Target, an M16 family metallopeptidase from Secundilactobacillus: MKKTEQQAVAQAKLNLAYQLPIGYRTEQFYAALVFNGLFGGTPISLLFKNVREKNSLAYFASSQFDAFTGMLSVRTGIESHNRQAVEAIIAAQLTAIQNGQFSDELFDQVVASLINGRESRMDSAQALLNQAVLDELVGSHVSTAEWVQQVSAVSKQTVSAVAQQVTQQATYFLEGADDNETAPLS

Starting binder, a 66-residue miniprotein: MDRRERFKRLQRLIEEALEQMSPDSESARQLRKIARDIERMLDSGDVSRDSLFPIIIRVREILRNN

Predicted starting complex, target first:
Amino acid sequence: MKKTEQQAVAQAKLNLAYQLPIGYRTEQFYAALVFNGLFGGTPISLLFKNVREKNSLAYFASSQFDAFTGMLSVRTGIESHNRQAVEAIIAAQLTAIQNGQFSDELFDQVVASLINGRESRMDSAQALLNQAVLDELVGSHVSTAEWVQQVSAVSKQTVSAVAQQVTQQATYFLEGADDNETAPLS
Amino acid sequence: MDRRERFKRLQRLIEEALEQMSPDSESARQLRKIARDIERMLDSGDVSRDSLFPIIIRVREILRNN
Repeated sequence: MKKTEQQAVAQAKLNLAYQLPIGYRTEQFYAALVFNGLFGGTPISLLFKNVREKNSLAYFASSQFDAFTGMLSVRTGIESHNRQAVEAIIAAQLTAIQNGQFSDELFDQVVASLINGRESRMDSAQALLNQAVLDELVGSHVSTAEWVQQVSAVSKQTVSAVAQQVTQQATYFLEGADDNETAPLS
Repeated sequence: MDRRERFKRLQRLIEEALEQMSPDSESARQLRKIARDIERMLDSGDVSRDSLFPIIIRVREILRNN
């Protein structure tokens, strides 16, 4: 499904929704976390490198995986005229992961980034409370040590297999129209 | 894990989070109320799974809004 809205915002938003039908307490759960970290969930992700840094097409670009709903979302802030280029680059990064086209070095950096983020949460009482709440909701009581062990055991092959289960469900585009020179899409 | 221990664990984590929060914040006020509710439930022996779930939902909502 594709939807375009016009609002008075400084930049356009391009958001994509995908299905990734992997839940908590499943064999592929940790591979899905690493996949998301590689795709757009870390500062070294493919979306960050190829949409924001390399091509300067977005003010931000990131992905988020929600195992409750089985949804993967991509959020970007862009100039309206770059919409098609950004969509193409996002699709290309997903395809690259599906085909195993990412270096061992990047993969290892993503795993390390995820582990560092998990271990850093141990310094925040609010983050620990949030994790405990999630654990109760899903019926999972995995220690940080076990979590690290599971993420560390993820292979590039299982990340690619997870990526192959991703299917695009919706595109949402919110266009900015703040200026006399703004050319709104309608 | 023992049902009573789940309530006690949640209580401890709430109290630790409160120590790192501004005491005047809305989130802190709401969490203190929940901590009092947990204490009453522990005192009365009301530690069923049905009693825990609403508390979990309340804490989740507070943390999402913070």

The site centred on a helical, largely hydrophobic stretch of the target from Ala125 to Leu137, near its loop residue Phe68 and strand residues Gln64, Asp66 and Arg75. The binder faced it with helices 1 and 3. All structures and binding outcomes here were computed, not measured. Each step altered the current lead, meaning the best binder so far.

The first step, p.Arg60His, gave a variant predicted to bind worse. On helix 3, arginine had lain against the target's Phe68, Val133 and Leu137. Histidine kept the latter two but lost Phe68, perhaps lacking the reach in this setting.

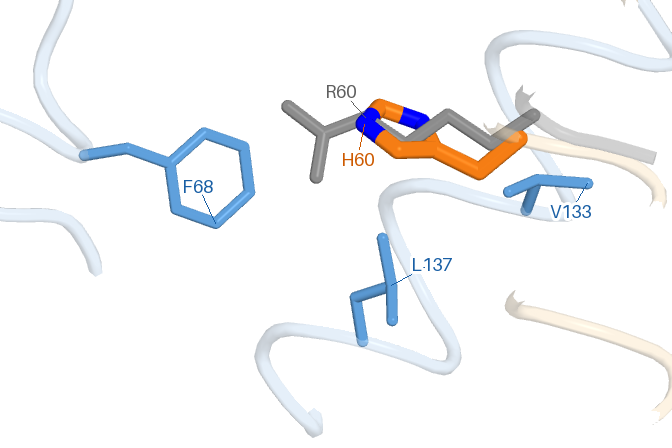
p.Arg60His near the target's Phe68, Val133 and Leu137, with the old side chain gray, the new one orange and target residues blue. Here and below, any dashes link polar atoms that lie close in one sampled model; the description keeps to bonds found in a majority of the models.

After p.Leu63Ala, the binder showed a large loss in predicted affinity. This helix 3 leucine had nestled against the target's Leu129 and Asn130, and the variant could not be placed reliably. Alanine's lone methyl group probably left too little hydrophobic surface.

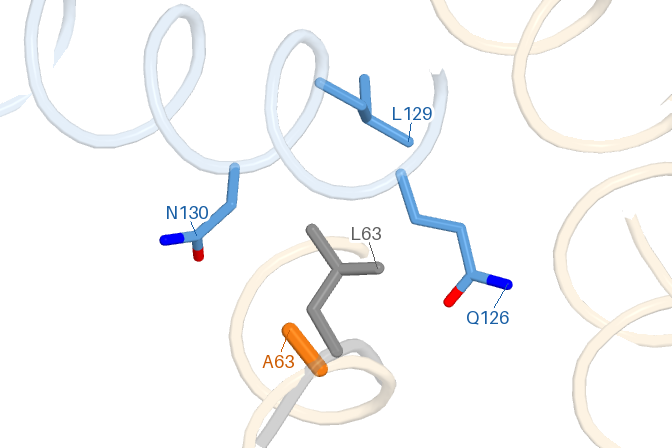
p.Leu63Ala, overlaid on the earlier pose, with the target's Gln126, Leu129 and Asn130.

Modelled binding after p.Ala17Trp was better, and this variant became the current lead. On helix 1, alanine had touched the target's Ala125 and Gln126; tryptophan covered Gln126 and Leu129. Binder Gln20 lost its hydrogen bond to the backbone of target Ala125, while binder Arg6, Leu13 and Leu52 gained target His141, Leu128 and Glu136, respectively. The broad ring plausibly buried more nonpolar surface.

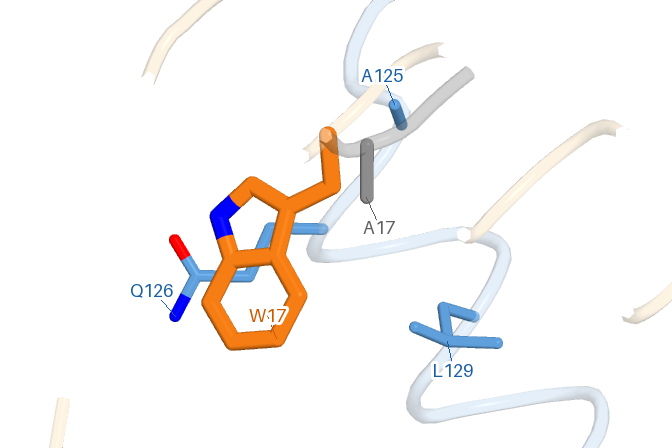
p.Ala17Trp with the target's Ala125, Gln126 and Leu129.

Introducing p.Arg6Thr + p.Ile57Met + p.Arg60Ala + p.Leu63Gln sharply decreased predicted affinity and left no dependable pose. The replacements removed Arg6's salt bridge to target Glu136 and altered three helix 3 residues facing the target's Leu129, Val133 and Leu137. No single one could be blamed.

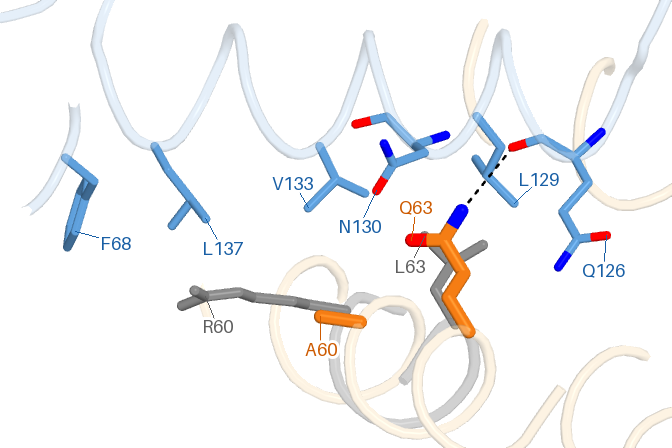
p.Leu63Gln and p.Arg60Ala with the target's Phe68, Leu129, Asn130, Val133 and Leu137.

The p.Ile57Gln variant was predicted to bind far worse, and its placement was uncertain. Ile57 had only grazed target Leu137, so its contacts did not explain the drop. A hydrophobic side chain here may have supported the binder's own fold.

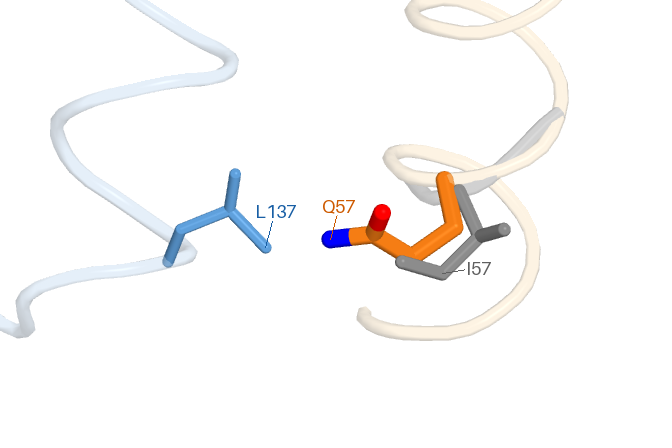
p.Ile57Gln, overlaid on the earlier pose, with the target's Leu137.

After p.Arg6Gln + p.Glu16Leu, both on helix 1, computed affinity fell steeply and no convincing pose emerged. Glu16 had merely brushed target Ala125, whereas Arg6 had touched target His141 and paired with Glu136. Neutral glutamine cannot form that salt bridge, a plausible but unisolated cause.

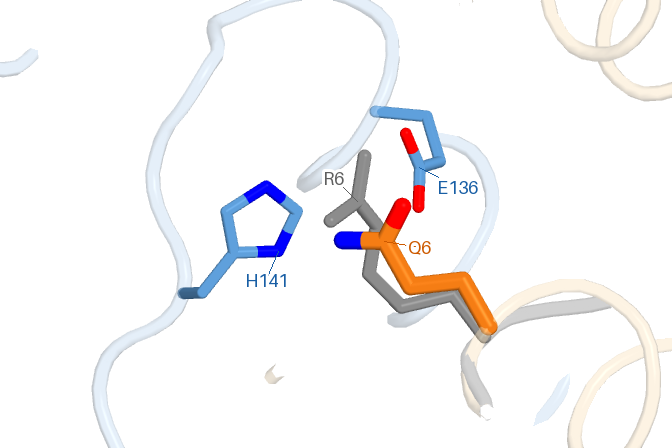
p.Arg6Gln, overlaid on the earlier pose, with the target's Glu136 and His141.

Predicted binding after p.Arg64Met was on par with that of the current lead, which was retained. Neither side chain at this helix 3 position engaged the target consistently.

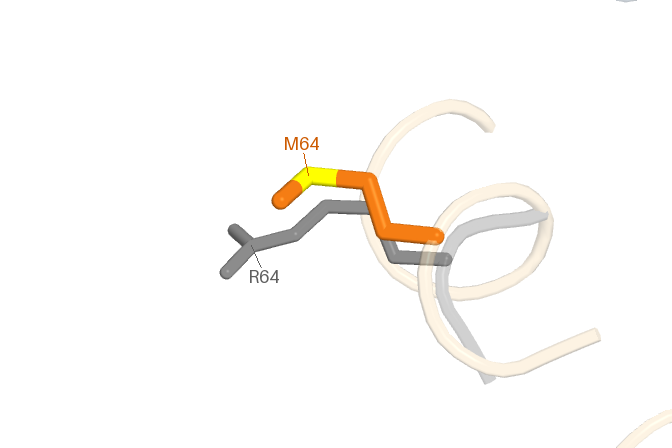
p.Arg64Met, with no target residue near enough to draw.

Introducing p.Ser22Asn + p.Ile56Leu + p.Arg60His + p.Arg64Met increased predicted affinity, and all four were carried forward. Loop position 22 stayed off the interface, and Leu56 kept isoleucine's contacts with target Val133, Glu136 and Leu137. His60 gave up target Val133, kept Leu137, reached Phe68 and hydrogen-bonded to Asp66. Met64 lay against target Gln64 and Asp66, making a backbone hydrogen bond to the former. Binder Ile57 also gained target Phe68, while the Arg6 contact with target His141 and the Leu52 contact with target Glu136 lapsed. Neither His60 nor Met64 had helped alone, so the gain seemed to depend on context, perhaps a slight reseating of helix 3.

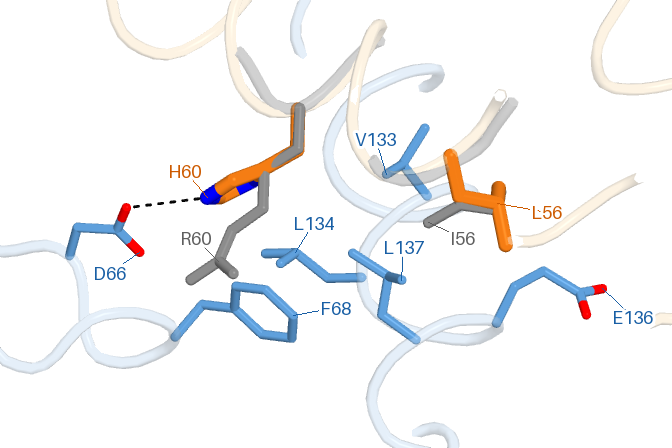
p.Arg60His and p.Ile56Leu, with the old binder overlaid on the new pose, near the target's Asp66, Phe68, Val133, Glu136 and Leu137.

The p.Arg6His + p.Gln20Tyr + p.Ile57Met + p.His60Glu variant was expected to bind much worse. His6 reduced the salt bridge with target Glu136 to a hydrogen bond, and Met57 lost target Phe68. Glu60 only skimmed target Val133, possibly repelled by the like charge of Asp66, and binder Met64 lost its bond to target Gln64. New packing of Tyr20 on target Ala125 evidently did not compensate.

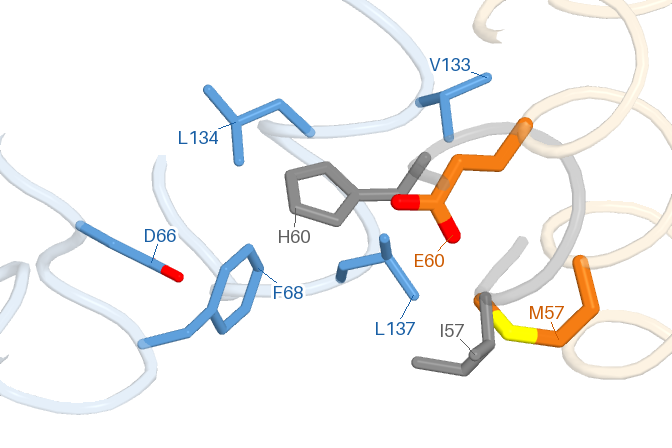
p.His60Glu and p.Ile57Met with the target's Asp66, Phe68, Val133 and Leu137.

After p.Arg9Tyr + p.Gln20Asn + p.Ile57His + p.Met64Phe, the binder showed a large loss in modelled affinity. On helix 1, Tyr9 settled against target Ala132 and Asn20 drifted from Ala125. His57 kept target Phe68 and Leu137, though with a more polar side chain. Phe64 still touched target Gln64 and Asp66 but lacked the backbone hydrogen bond. These modest shifts singled out no cause.

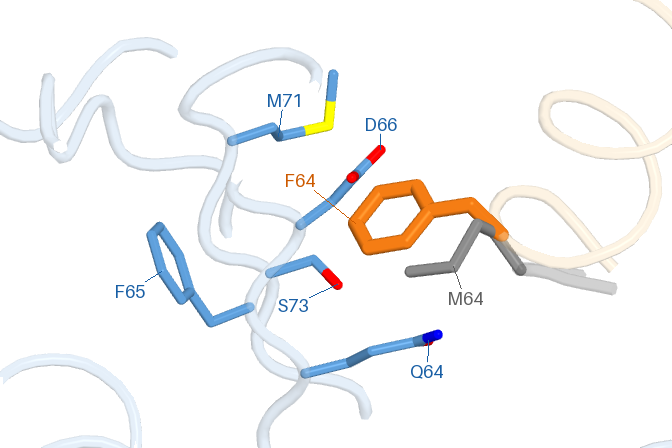
p.Met64Phe with the target's Gln64, Phe65 and Asp66.

Predicted binding after p.Glu39Gln + p.Met64Gln was far worse. Position 39, on helix 2, had no lasting target contact either way. The binder's new glutamine at 64 hydrogen-bonded to target Gln64 but lost methionine's packing and backbone bond, while binder Trp17 gained a hydrogen bond to target Gln126. Snug packing may have mattered more than added polar bonds.

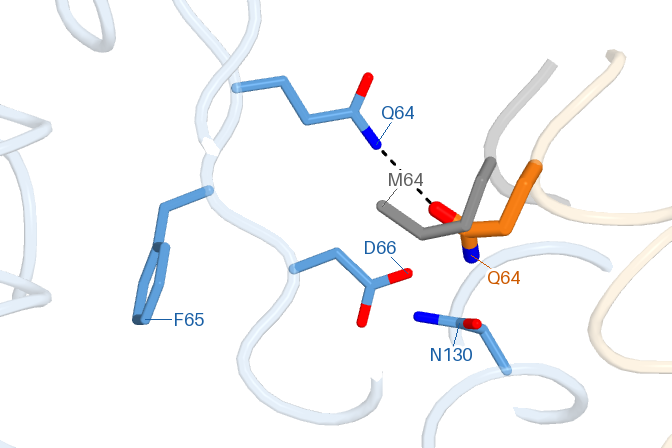
p.Met64Gln with the target's Gln64, Asp66 and Asn130.

Introducing p.Trp17Ala + p.His60Tyr greatly decreased computed affinity. Tyr60 preserved histidine's partners and added target Leu134, but binder Met64 lost its backbone bond. Ala17 gave up target Leu129, binder Leu13 lost target Leu128, and binder Gln20 regained its bond to target Ala125. This largely undid tryptophan's earlier effects, making its removal a likely contributor.

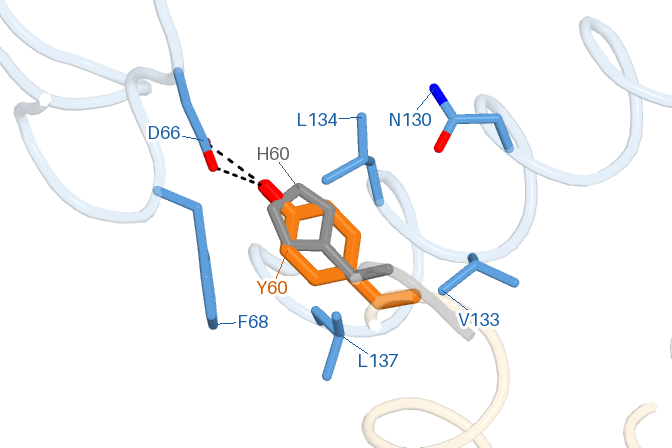
p.His60Tyr with the target's Asp66, Phe68, Leu134 and Leu137.

The p.Asn65Ser variant was predicted to bind about the same and was not adopted. Near the end of helix 3, asparagine had hydrogen-bonded to target Arg75, which the shorter serine scarcely reached. That peripheral bond appeared dispensable.

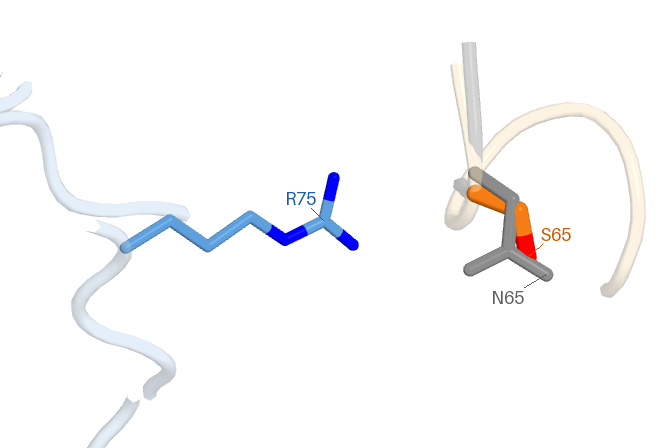
p.Asn65Ser with the target's Arg75.

After p.Glu16Ala + p.Phe53Lys, the binder showed a gain in predicted affinity and became the current lead. Ala16, like glutamate, only brushed target Ala125, and Lys53 on helix 3 lost most of phenylalanine's contact with target Leu137. The contacts did not explain the gain, though both replacements made the binder more positive, which might have suited a site bearing Asp66 and Glu136.

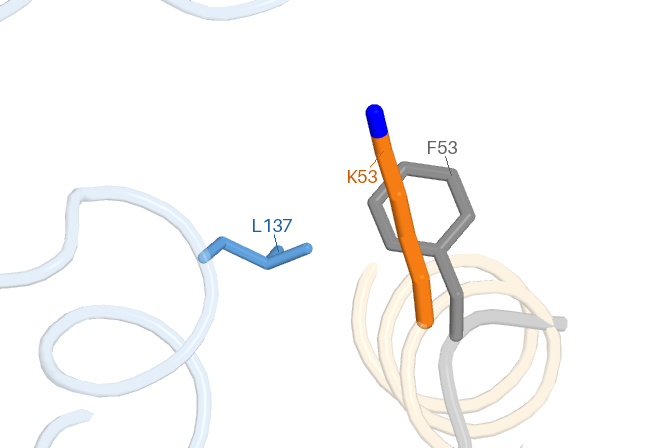
p.Phe53Lys with the target's Leu137.

Modelled binding after p.Arg9Tyr + p.Ile14Tyr + p.His60Arg + p.Leu63Gln was far worse, with no trustworthy pose. Arg9 had been marginal, but Ile14 and Leu63 had both pressed on target Leu129, and His60 had bonded to target Asp66. Bulky tyrosine at 14 and polar glutamine at 63 may have spoiled the hydrophobic fit.

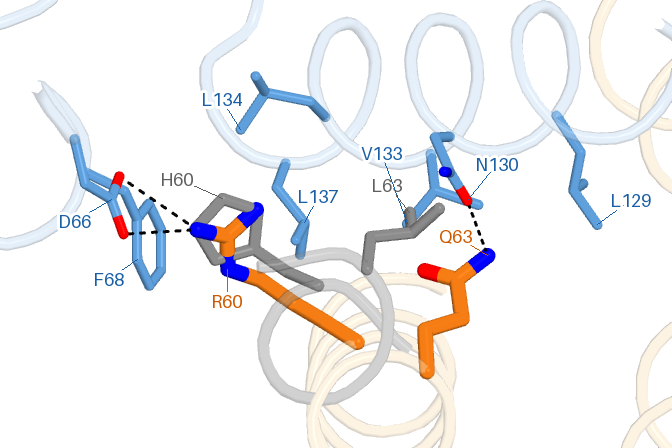
p.His60Arg and p.Leu63Gln with the target's Asp66, Phe68, Leu129, Val133 and Leu137.

Introducing p.Arg9Ala + p.Leu13Val + p.Lys53Gln + p.Val59Glu sharply decreased predicted affinity, again without a reliable placement. Arg9 and Lys53 had hardly met the target. Leu13 had covered its Leu128 and Leu129, and Val59 its Leu129 and Val133. Shortening one and charging the other probably disrupted this nonpolar core, though neither was tested alone.

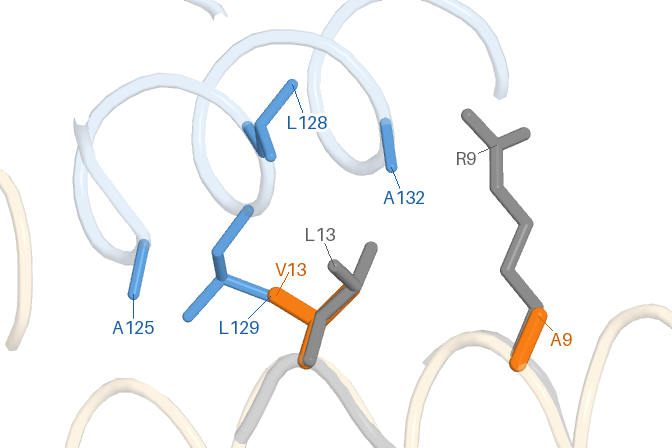
p.Leu13Val and p.Arg9Ala, overlaid on the earlier pose, with the target's Leu128, Leu129 and Ala132.

The best design overall carried p.Glu16Ala + p.Ala17Trp + p.Ser22Asn + p.Phe53Lys + p.Ile56Leu + p.Arg60His + p.Arg64Met. It was predicted to bind far better than the starting binder, with a confidently modelled interface.

Final binder: MDRRERFKRLQRLIEAWLEQMNPDSESARQLRKIARDIERMLDSGDVSRDSLKPILIRVHEILMNN

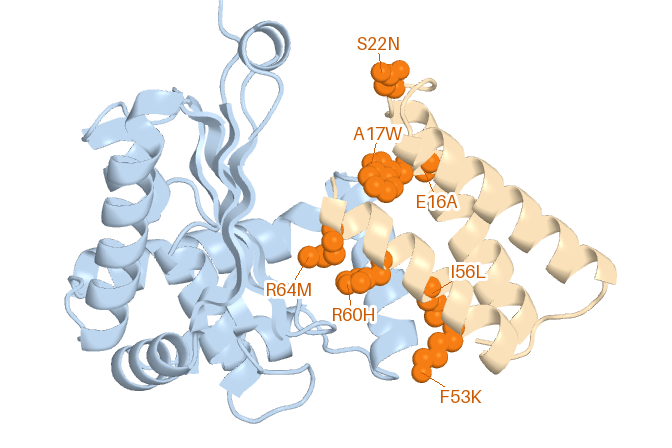
The final complex, with the target pale blue, the binder pale orange and side chains that differ from the start as orange spheres.

The predictions favored hydrophobic cover for the target's Leu128, Leu129, Val133 and Leu137, supplied by binder Leu13, Ile14, Trp17, Leu56, Val59 and Leu63. Single replacements supported a large aromatic at 17, leucine at 63 and isoleucine at 57. At the edges, the predictions favored binder Arg6 opposite target Glu136 and, in combination, binder His60 and Met64 against target Asp66, Phe68 and Gln64. Binder position 65 tolerated serine, and 53 did not need an aromatic. They argued against shrinking Leu63 or making Ile57 polar and, less directly, against losing the charge at 6, placing an acid at 59 or 60, or swapping out Met64 once it was seated.